Scientist: What is the target?

Colleague: A PepSY domain-containing protein from Photobacterium, possibly just one domain of it. The site spans a helix and neighbouring strands and loops.

Scientist: The target's sequence is: MPVPTSVFVTAFLTVMAASTHSDYSCSTQPEETWVPMDQAREHLIQRGYHIRSFRKTRSNCYKLYGFNQEGKKVDVYFNPVDLSKVKERKNG

The starting binder, a nanobody, is: QVQLVESGGGLVQTGGSLRLSCAASGRISSNDYIGWFRQAPGKEREFVSSIKLSDGRTFYANSVKGRFTISRDNAKNTVYLQMNSLKAEDTAVYYCAAYSTYYDDDYPEDEEEYWGQGTQVTVSS

How do they meet?

Colleague: Numbering each chain sequentially, without an antibody scheme, the binder's framework rests against target Phe67 and Gly71, and its CDR3 loop runs along the target strand carrying Arg52 and Phe54. Every structure and outcome here is computed, so none is a measurement, however plausible.

Scientist: Does changing binder Tyr102 to Arg improve the fit?

Colleague: No, predicted binding worsens. The backbone hydrogen bonds to target Arg52 and Phe54 survive, but binder Glu111 loses its salt bridge to Arg52, and binder Ser50 its hydrogen bond to target His50. Extra positive charge may be unwelcome beside this arginine-rich strand.

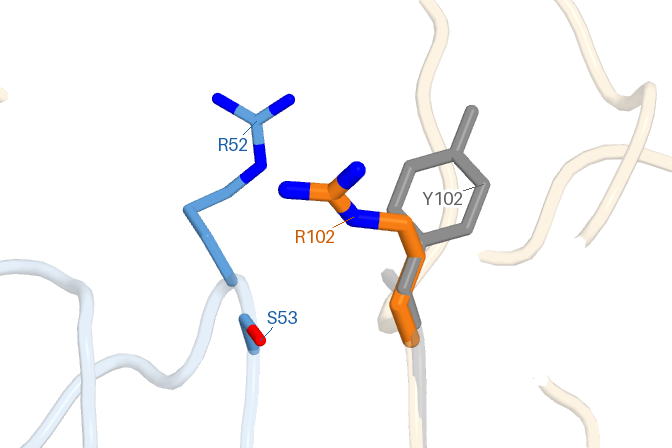
Binder Tyr102 to Arg near target Arg52 and Ser53, with the old side chain gray, the new one orange and target residues blue. Dashes in these pictures mark polar contacts in a single prediction; the description keeps to bonds found in a majority of the models.

Scientist: What affinity change is expected from binder Thr101 to Ser?

Colleague: None to speak of. Serine still lies against target Arg52 and adds a hydrogen bond to the backbone of target Ile51, perhaps offsetting the lost methyl group.

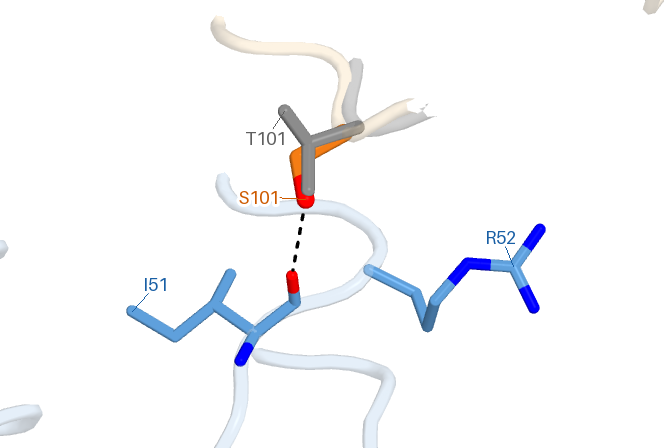
Binder Thr101 to Ser, with target Ile51 and Arg52.

Scientist: Is binder Thr101 to Val worth synthesizing for tighter binding?

Colleague: No, it is predicted to bind much worse. Valine touches target Ile51 as well as Arg52, but binder Tyr99 stops packing against target His50 and the Glu111 salt bridge goes. Possibly valine gives up the hydroxyl without reaching enough new surface to compensate.

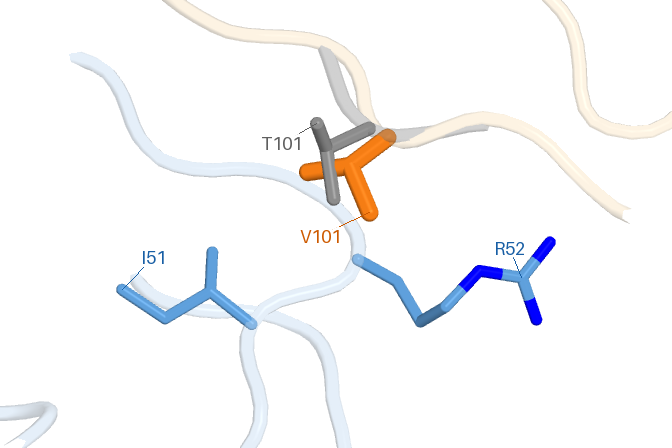
Binder Thr101 to Val, with target Ile51 and Arg52.

Scientist: What is predicted for binder Tyr103 to Asn?

Colleague: Decline. Tyrosine lies against target Arg41 and Phe54. Asparagine hydrogen-bonds to Arg41 but leaves Phe54, suggesting that the ring's coverage is worth more than the polar contact.

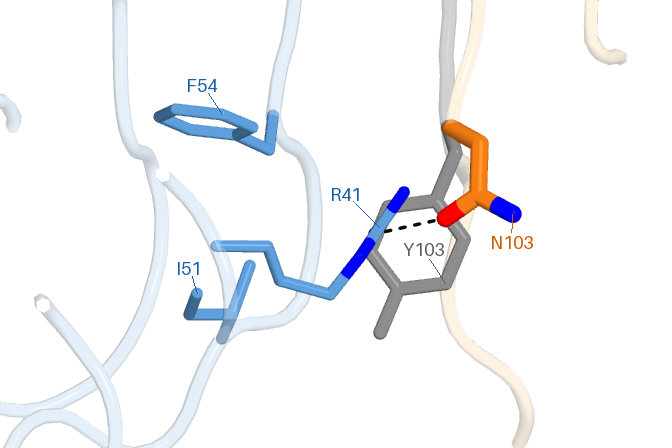
Binder Tyr103 to Asn, with target Arg41, Ile51 and Phe54.

Scientist: What's binder Ser100 to Asn likely to do to binding?

Colleague: Enhance it, by prediction, so this candidate becomes the best design so far. Either residue only grazes target Arg52. Binder Tyr107 gains a backbone hydrogen bond to target Ser53 while the Glu111 salt bridge is lost, so the contacts don't clearly explain the gain.

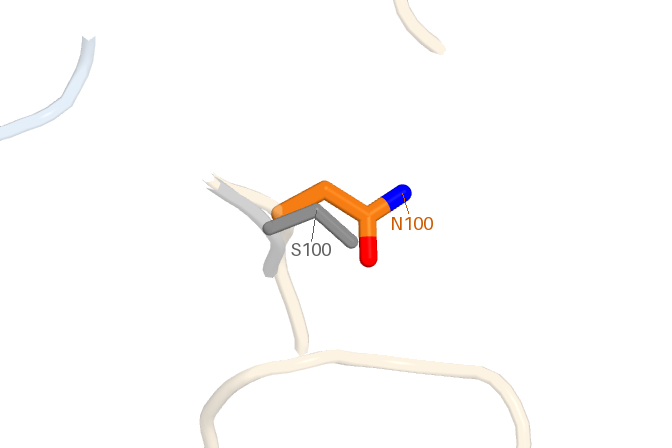
Binder Ser100 to Asn, with no target residue close enough to draw.

Scientist: True or false: binder Asp104 to Gly weakens predicted binding.

Colleague: True, and greatly. The backbone hydrogen bond to target Phe54 remains, but binder Asp106 loses its salt bridge to target Lys63, and binder Tyr107 lets go of target Arg52. Glycine's flexibility may unsettle the loop.

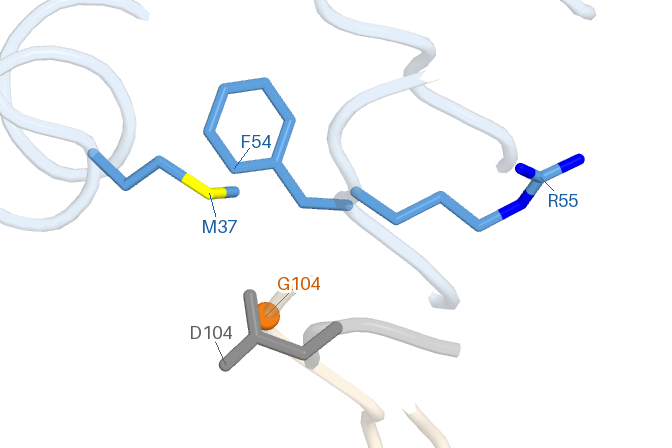
Binder Asp104 to Gly, with target Met37, Phe54 and Arg55.

Scientist: Does binder Tyr103 to Asp make the surfaces more complementary?

Colleague: No, modelled binding worsens. Aspartate forms a salt bridge with target Arg41 but gives up the ring's packing there and on Phe54. Binder Asp104 and Asp106 also lose their holds on target Phe54 and Arg55, respectively. Matching the charge apparently cannot replace the ring.

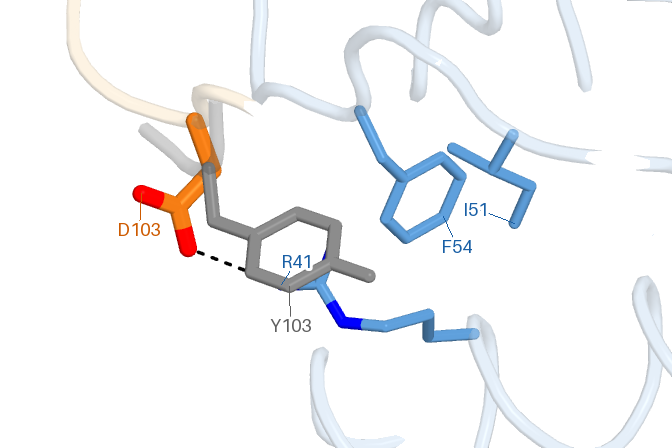
Binder Tyr103 to Asp, with target Arg41, Ile51 and Phe54.

Scientist: What is expected from binder Asn100 to Ser, Tyr103 to Asp and Glu112 to Arg together?

Colleague: A large drop in predicted affinity. Ser100 makes a backbone hydrogen bond to target Arg52, but Asp103 only brushes the target, and position 112 has no lasting contact before or after. Binder Tyr102 and Asp104 both lose their backbone pairing with target Phe54. Asp103 is unfavorable alone, but the blame here can't be divided.

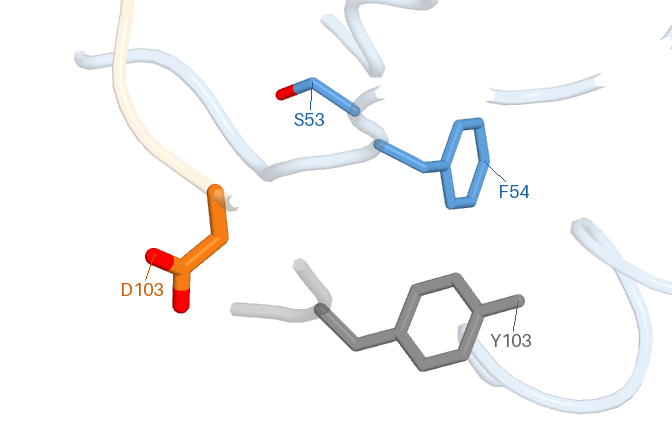
Binder Tyr103 to Asp near target Ser53 and Phe54, with the old binder laid onto the new pose.

Scientist: Would binder Thr101 to Phe be worth making?

Colleague: Likely yes: predicted binding improves, and this is now the best design so far. Where threonine touches only target Arg52, the ring spreads across Arg41, Ile51, Arg52, Ser53 and Phe54. Binder Tyr103 also reaches target Met37 and Asp38. A broad, flat side chain seems to fill the space between helix and strand.

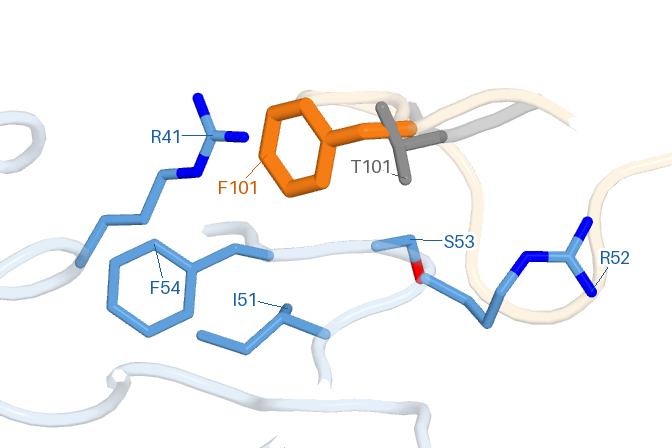
Binder Thr101 to Phe, with target Arg41, Ile51, Arg52, Ser53 and Phe54.

Scientist: Can you sum up the predicted effect of binder Glu112 to Asp?

Colleague: None. The charge is kept, and neither side chain makes lasting contact with the target.

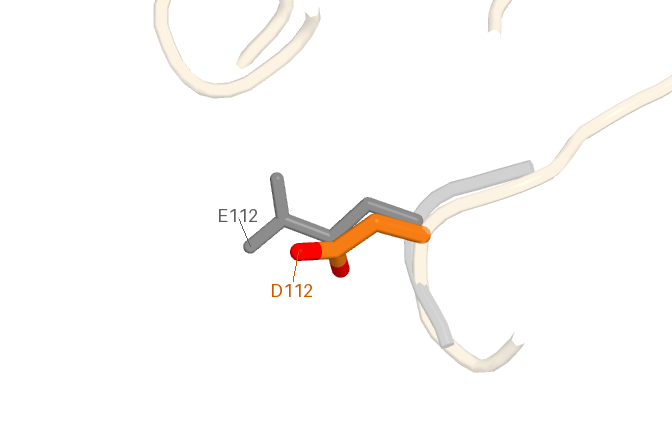
Binder Glu112 to Asp, with no target residue close enough to draw.

Scientist: What is binder Asp105 to Ser likely to do?

Colleague: Little or nothing to predicted binding. Aspartate only skims target Ser53 and Arg55, and serine is similarly peripheral, so there seems little to lose.

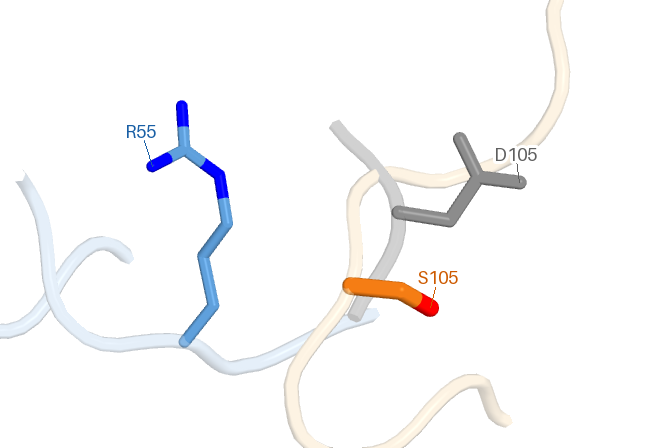
Binder Asp105 to Ser, with target Arg55.

Scientist: True or false: binder Asp106 to Val weakens modelled binding.

Colleague: False; it barely shifts. Valine rests on target Ser53 and abandons the salt bridges to target Arg55 and Lys63, but binder Asp105 takes them over, which probably cushions the loss. The best design so far keeps Asp106.

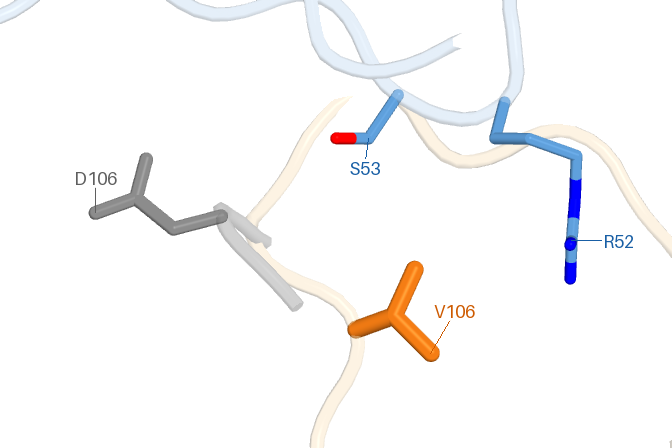
Binder Asp106 to Val near target Arg52 and Ser53, with the old binder laid onto the new pose.

Scientist: Do binder Ser50 to Val, Tyr99 to Phe and Asp106 to Arg together improve the fit?

Colleague: No, predicted binding is far worse, and the candidate has no reliable placement on the target, so its contacts are unknown. Ser50 sits at the edge of target His50, Phe99 lacks the hydroxyl that could bond to that histidine, and Arg106 puts positive charge where aspartate pairs with target Arg55 and Lys63. Any of these could contribute.

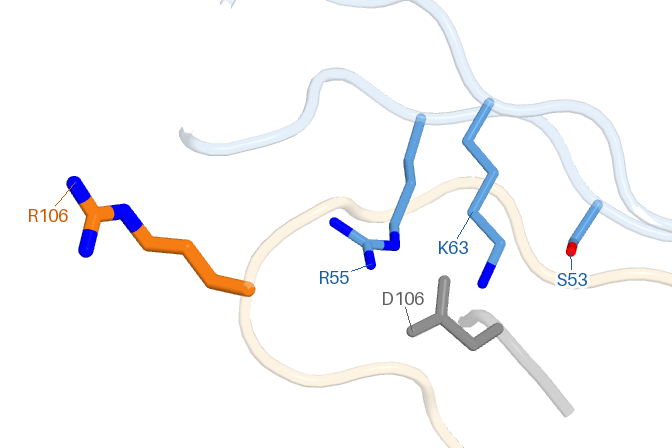
Binder Asp106 to Arg near target Ser53, Arg55 and Lys63, with the variant laid onto the earlier design's pose.

Scientist: How is affinity expected to change with binder Lys52 to Gln, Asn100 to Ser and Glu112 to Asp?

Colleague: An increase is predicted, and all three pass into the best design so far. Binder Lys52 sits near the like-charged target Arg41, whereas glutamine is neutral and makes no lasting contact. Binder Tyr33 now hydrogen-bonds to Arg41, and Ser100 bonds through its backbone to target Arg52, though binder Tyr103 loses its bond to target Asp38. Asp112 stays clear of the target. Relieving repulsion is a plausible cause, but no candidate tests Gln52 alone.

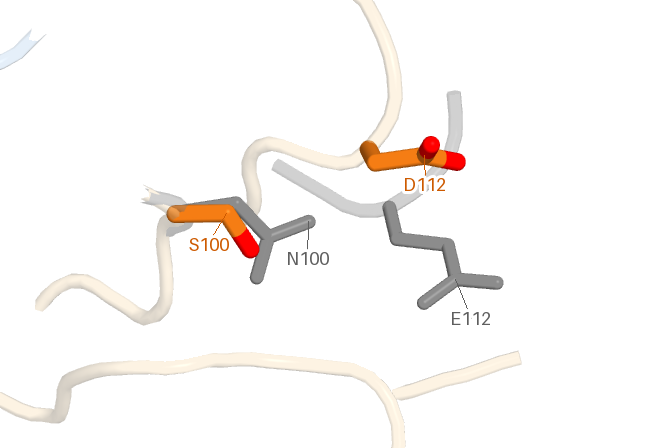
Binder Asn100 to Ser and Glu112 to Asp, with no target residue close enough to draw.

Scientist: Is binder Phe101 to Met worth synthesizing?

Colleague: No, it is expected to bind much worse. Methionine only grazes target Arg41, Ile51 and Arg52, and the contacts of binder Tyr33 with Arg41 and binder Tyr103 with target Met37 disappear. As with valine, hydrophobicity alone seems insufficient; the ring's shape probably matters.

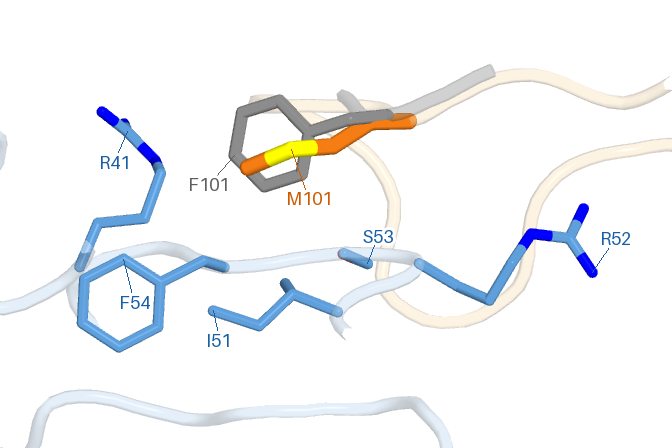
Binder Phe101 to Met, with target Arg41, Ile51, Arg52, Ser53 and Phe54.

Scientist: Briefly, what is the prediction for binder Tyr99 to Trp?

Colleague: Steep decline. Tryptophan still lies against target His50 and Arg52 but loses the hydrogen bond to His50. The missing hydroxyl, the added bulk or both may be responsible.

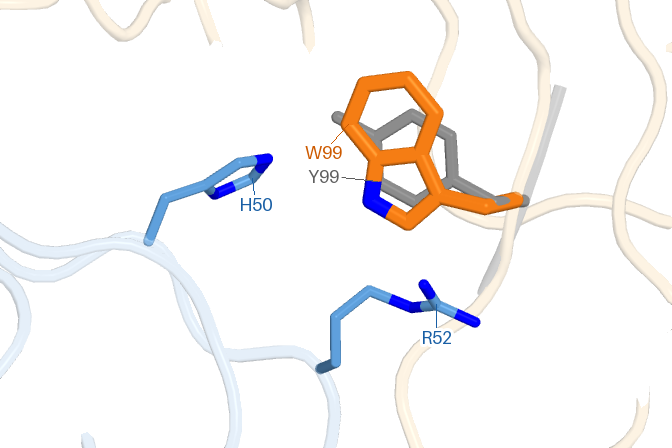
Binder Tyr99 to Trp, with target His50 and Arg52.

Scientist: What's the likely effect of binder Tyr103 to Thr?

Colleague: It diminishes predicted binding. Tyrosine covers target Met37, Arg41 and Phe54, while threonine just brushes Phe54 and Arg55, presumably too short to span that surface.

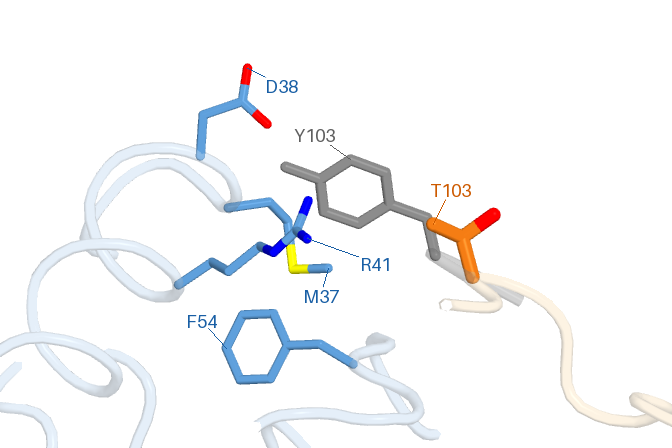
Binder Tyr103 to Thr, with target Met37, Asp38, Arg41 and Phe54.

Scientist: True or false: binder Ser50 to Ala weakens predicted binding.

Colleague: False; it stays about the same, and serine is kept. Both make only glancing contact with target His50, so the hydroxyl appears dispensable here.

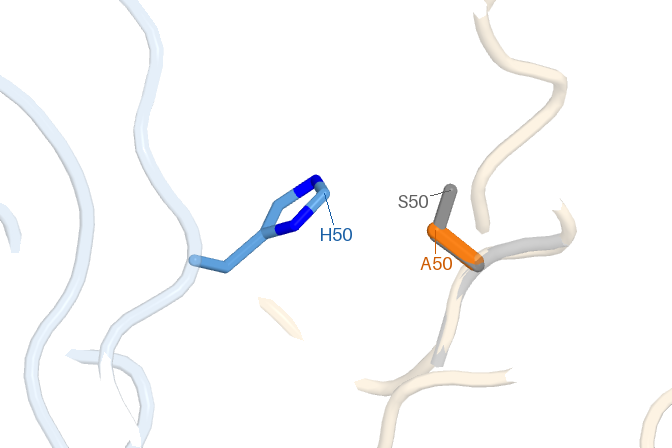
Binder Ser50 to Ala, with target His50.

Scientist: With Phe101 in place, does binder Tyr103 to Asn improve complementarity?

Colleague: No, predicted binding worsens again. Asparagine leaves target Met37 and Arg41 and hardly reaches Phe54. Binder Ser50 gains a hydrogen bond to target His50, apparently too little to repay the lost packing.

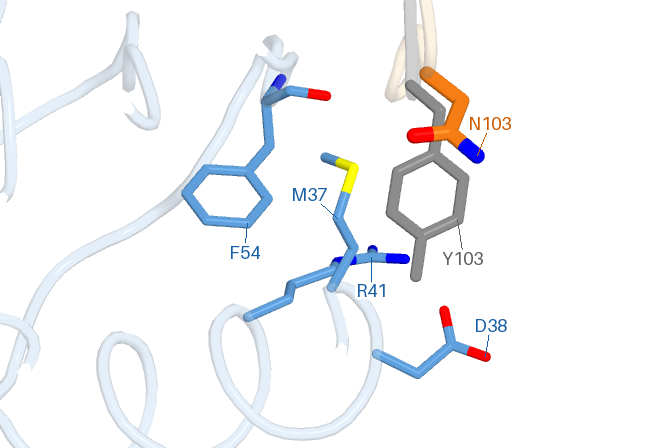
Binder Tyr103 to Asn, with target Met37, Asp38, Arg41 and Phe54.

Scientist: Which design comes out best overall?

Colleague: The one with three substitutions from the start: Lys52 to Gln, Thr101 to Phe and Glu112 to Asp, with position 100 back to serine. It is predicted to bind far better than the starting nanobody, with a confidently modelled interface.

Its sequence is: QVQLVESGGGLVQTGGSLRLSCAASGRISSNDYIGWFRQAPGKEREFVSSIQLSDGRTFYANSVKGRFTISRDNAKNTVYLQMNSLKAEDTAVYYCAAYSFYYDDDYPEDEDEYWGQGTQVTVSS

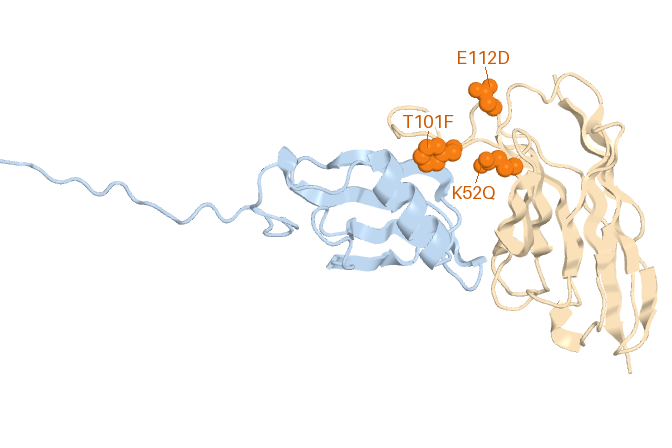
The whole final complex, with the target pale blue, the binder pale orange and side chains that differ from the start as orange spheres.

Scientist: So what does this target want from a binder?

Colleague: The predictions favor aromatic side chains along its strand and helix: binder Phe101 across target Arg41 and Ile51 through Phe54, Tyr103 over target Met37, Arg41 and Phe54, and Tyr99 hydrogen-bonded to target His50. Binder Tyr102 pairs backbones with the strand, and acidic CDR3 residues meet target Arg52, Arg55 and Lys63. Binder Tyr33, Phe37, Phe47 and Phe59 pack around target His50 and Phe67, while binder Glu46 and Arg57 form salt bridges to target Lys72 and Glu42, though none of these is varied.

The predictions tolerate alanine at binder position 50, serine at 105, valine at 106 or aspartate at 112. They disfavor tryptophan at 99, valine or methionine at 101, small polar residues at 103 and glycine at 104. They also lean against positive charge near the target's arginines, as at binder position 102 and, less certainly, 52 and 106.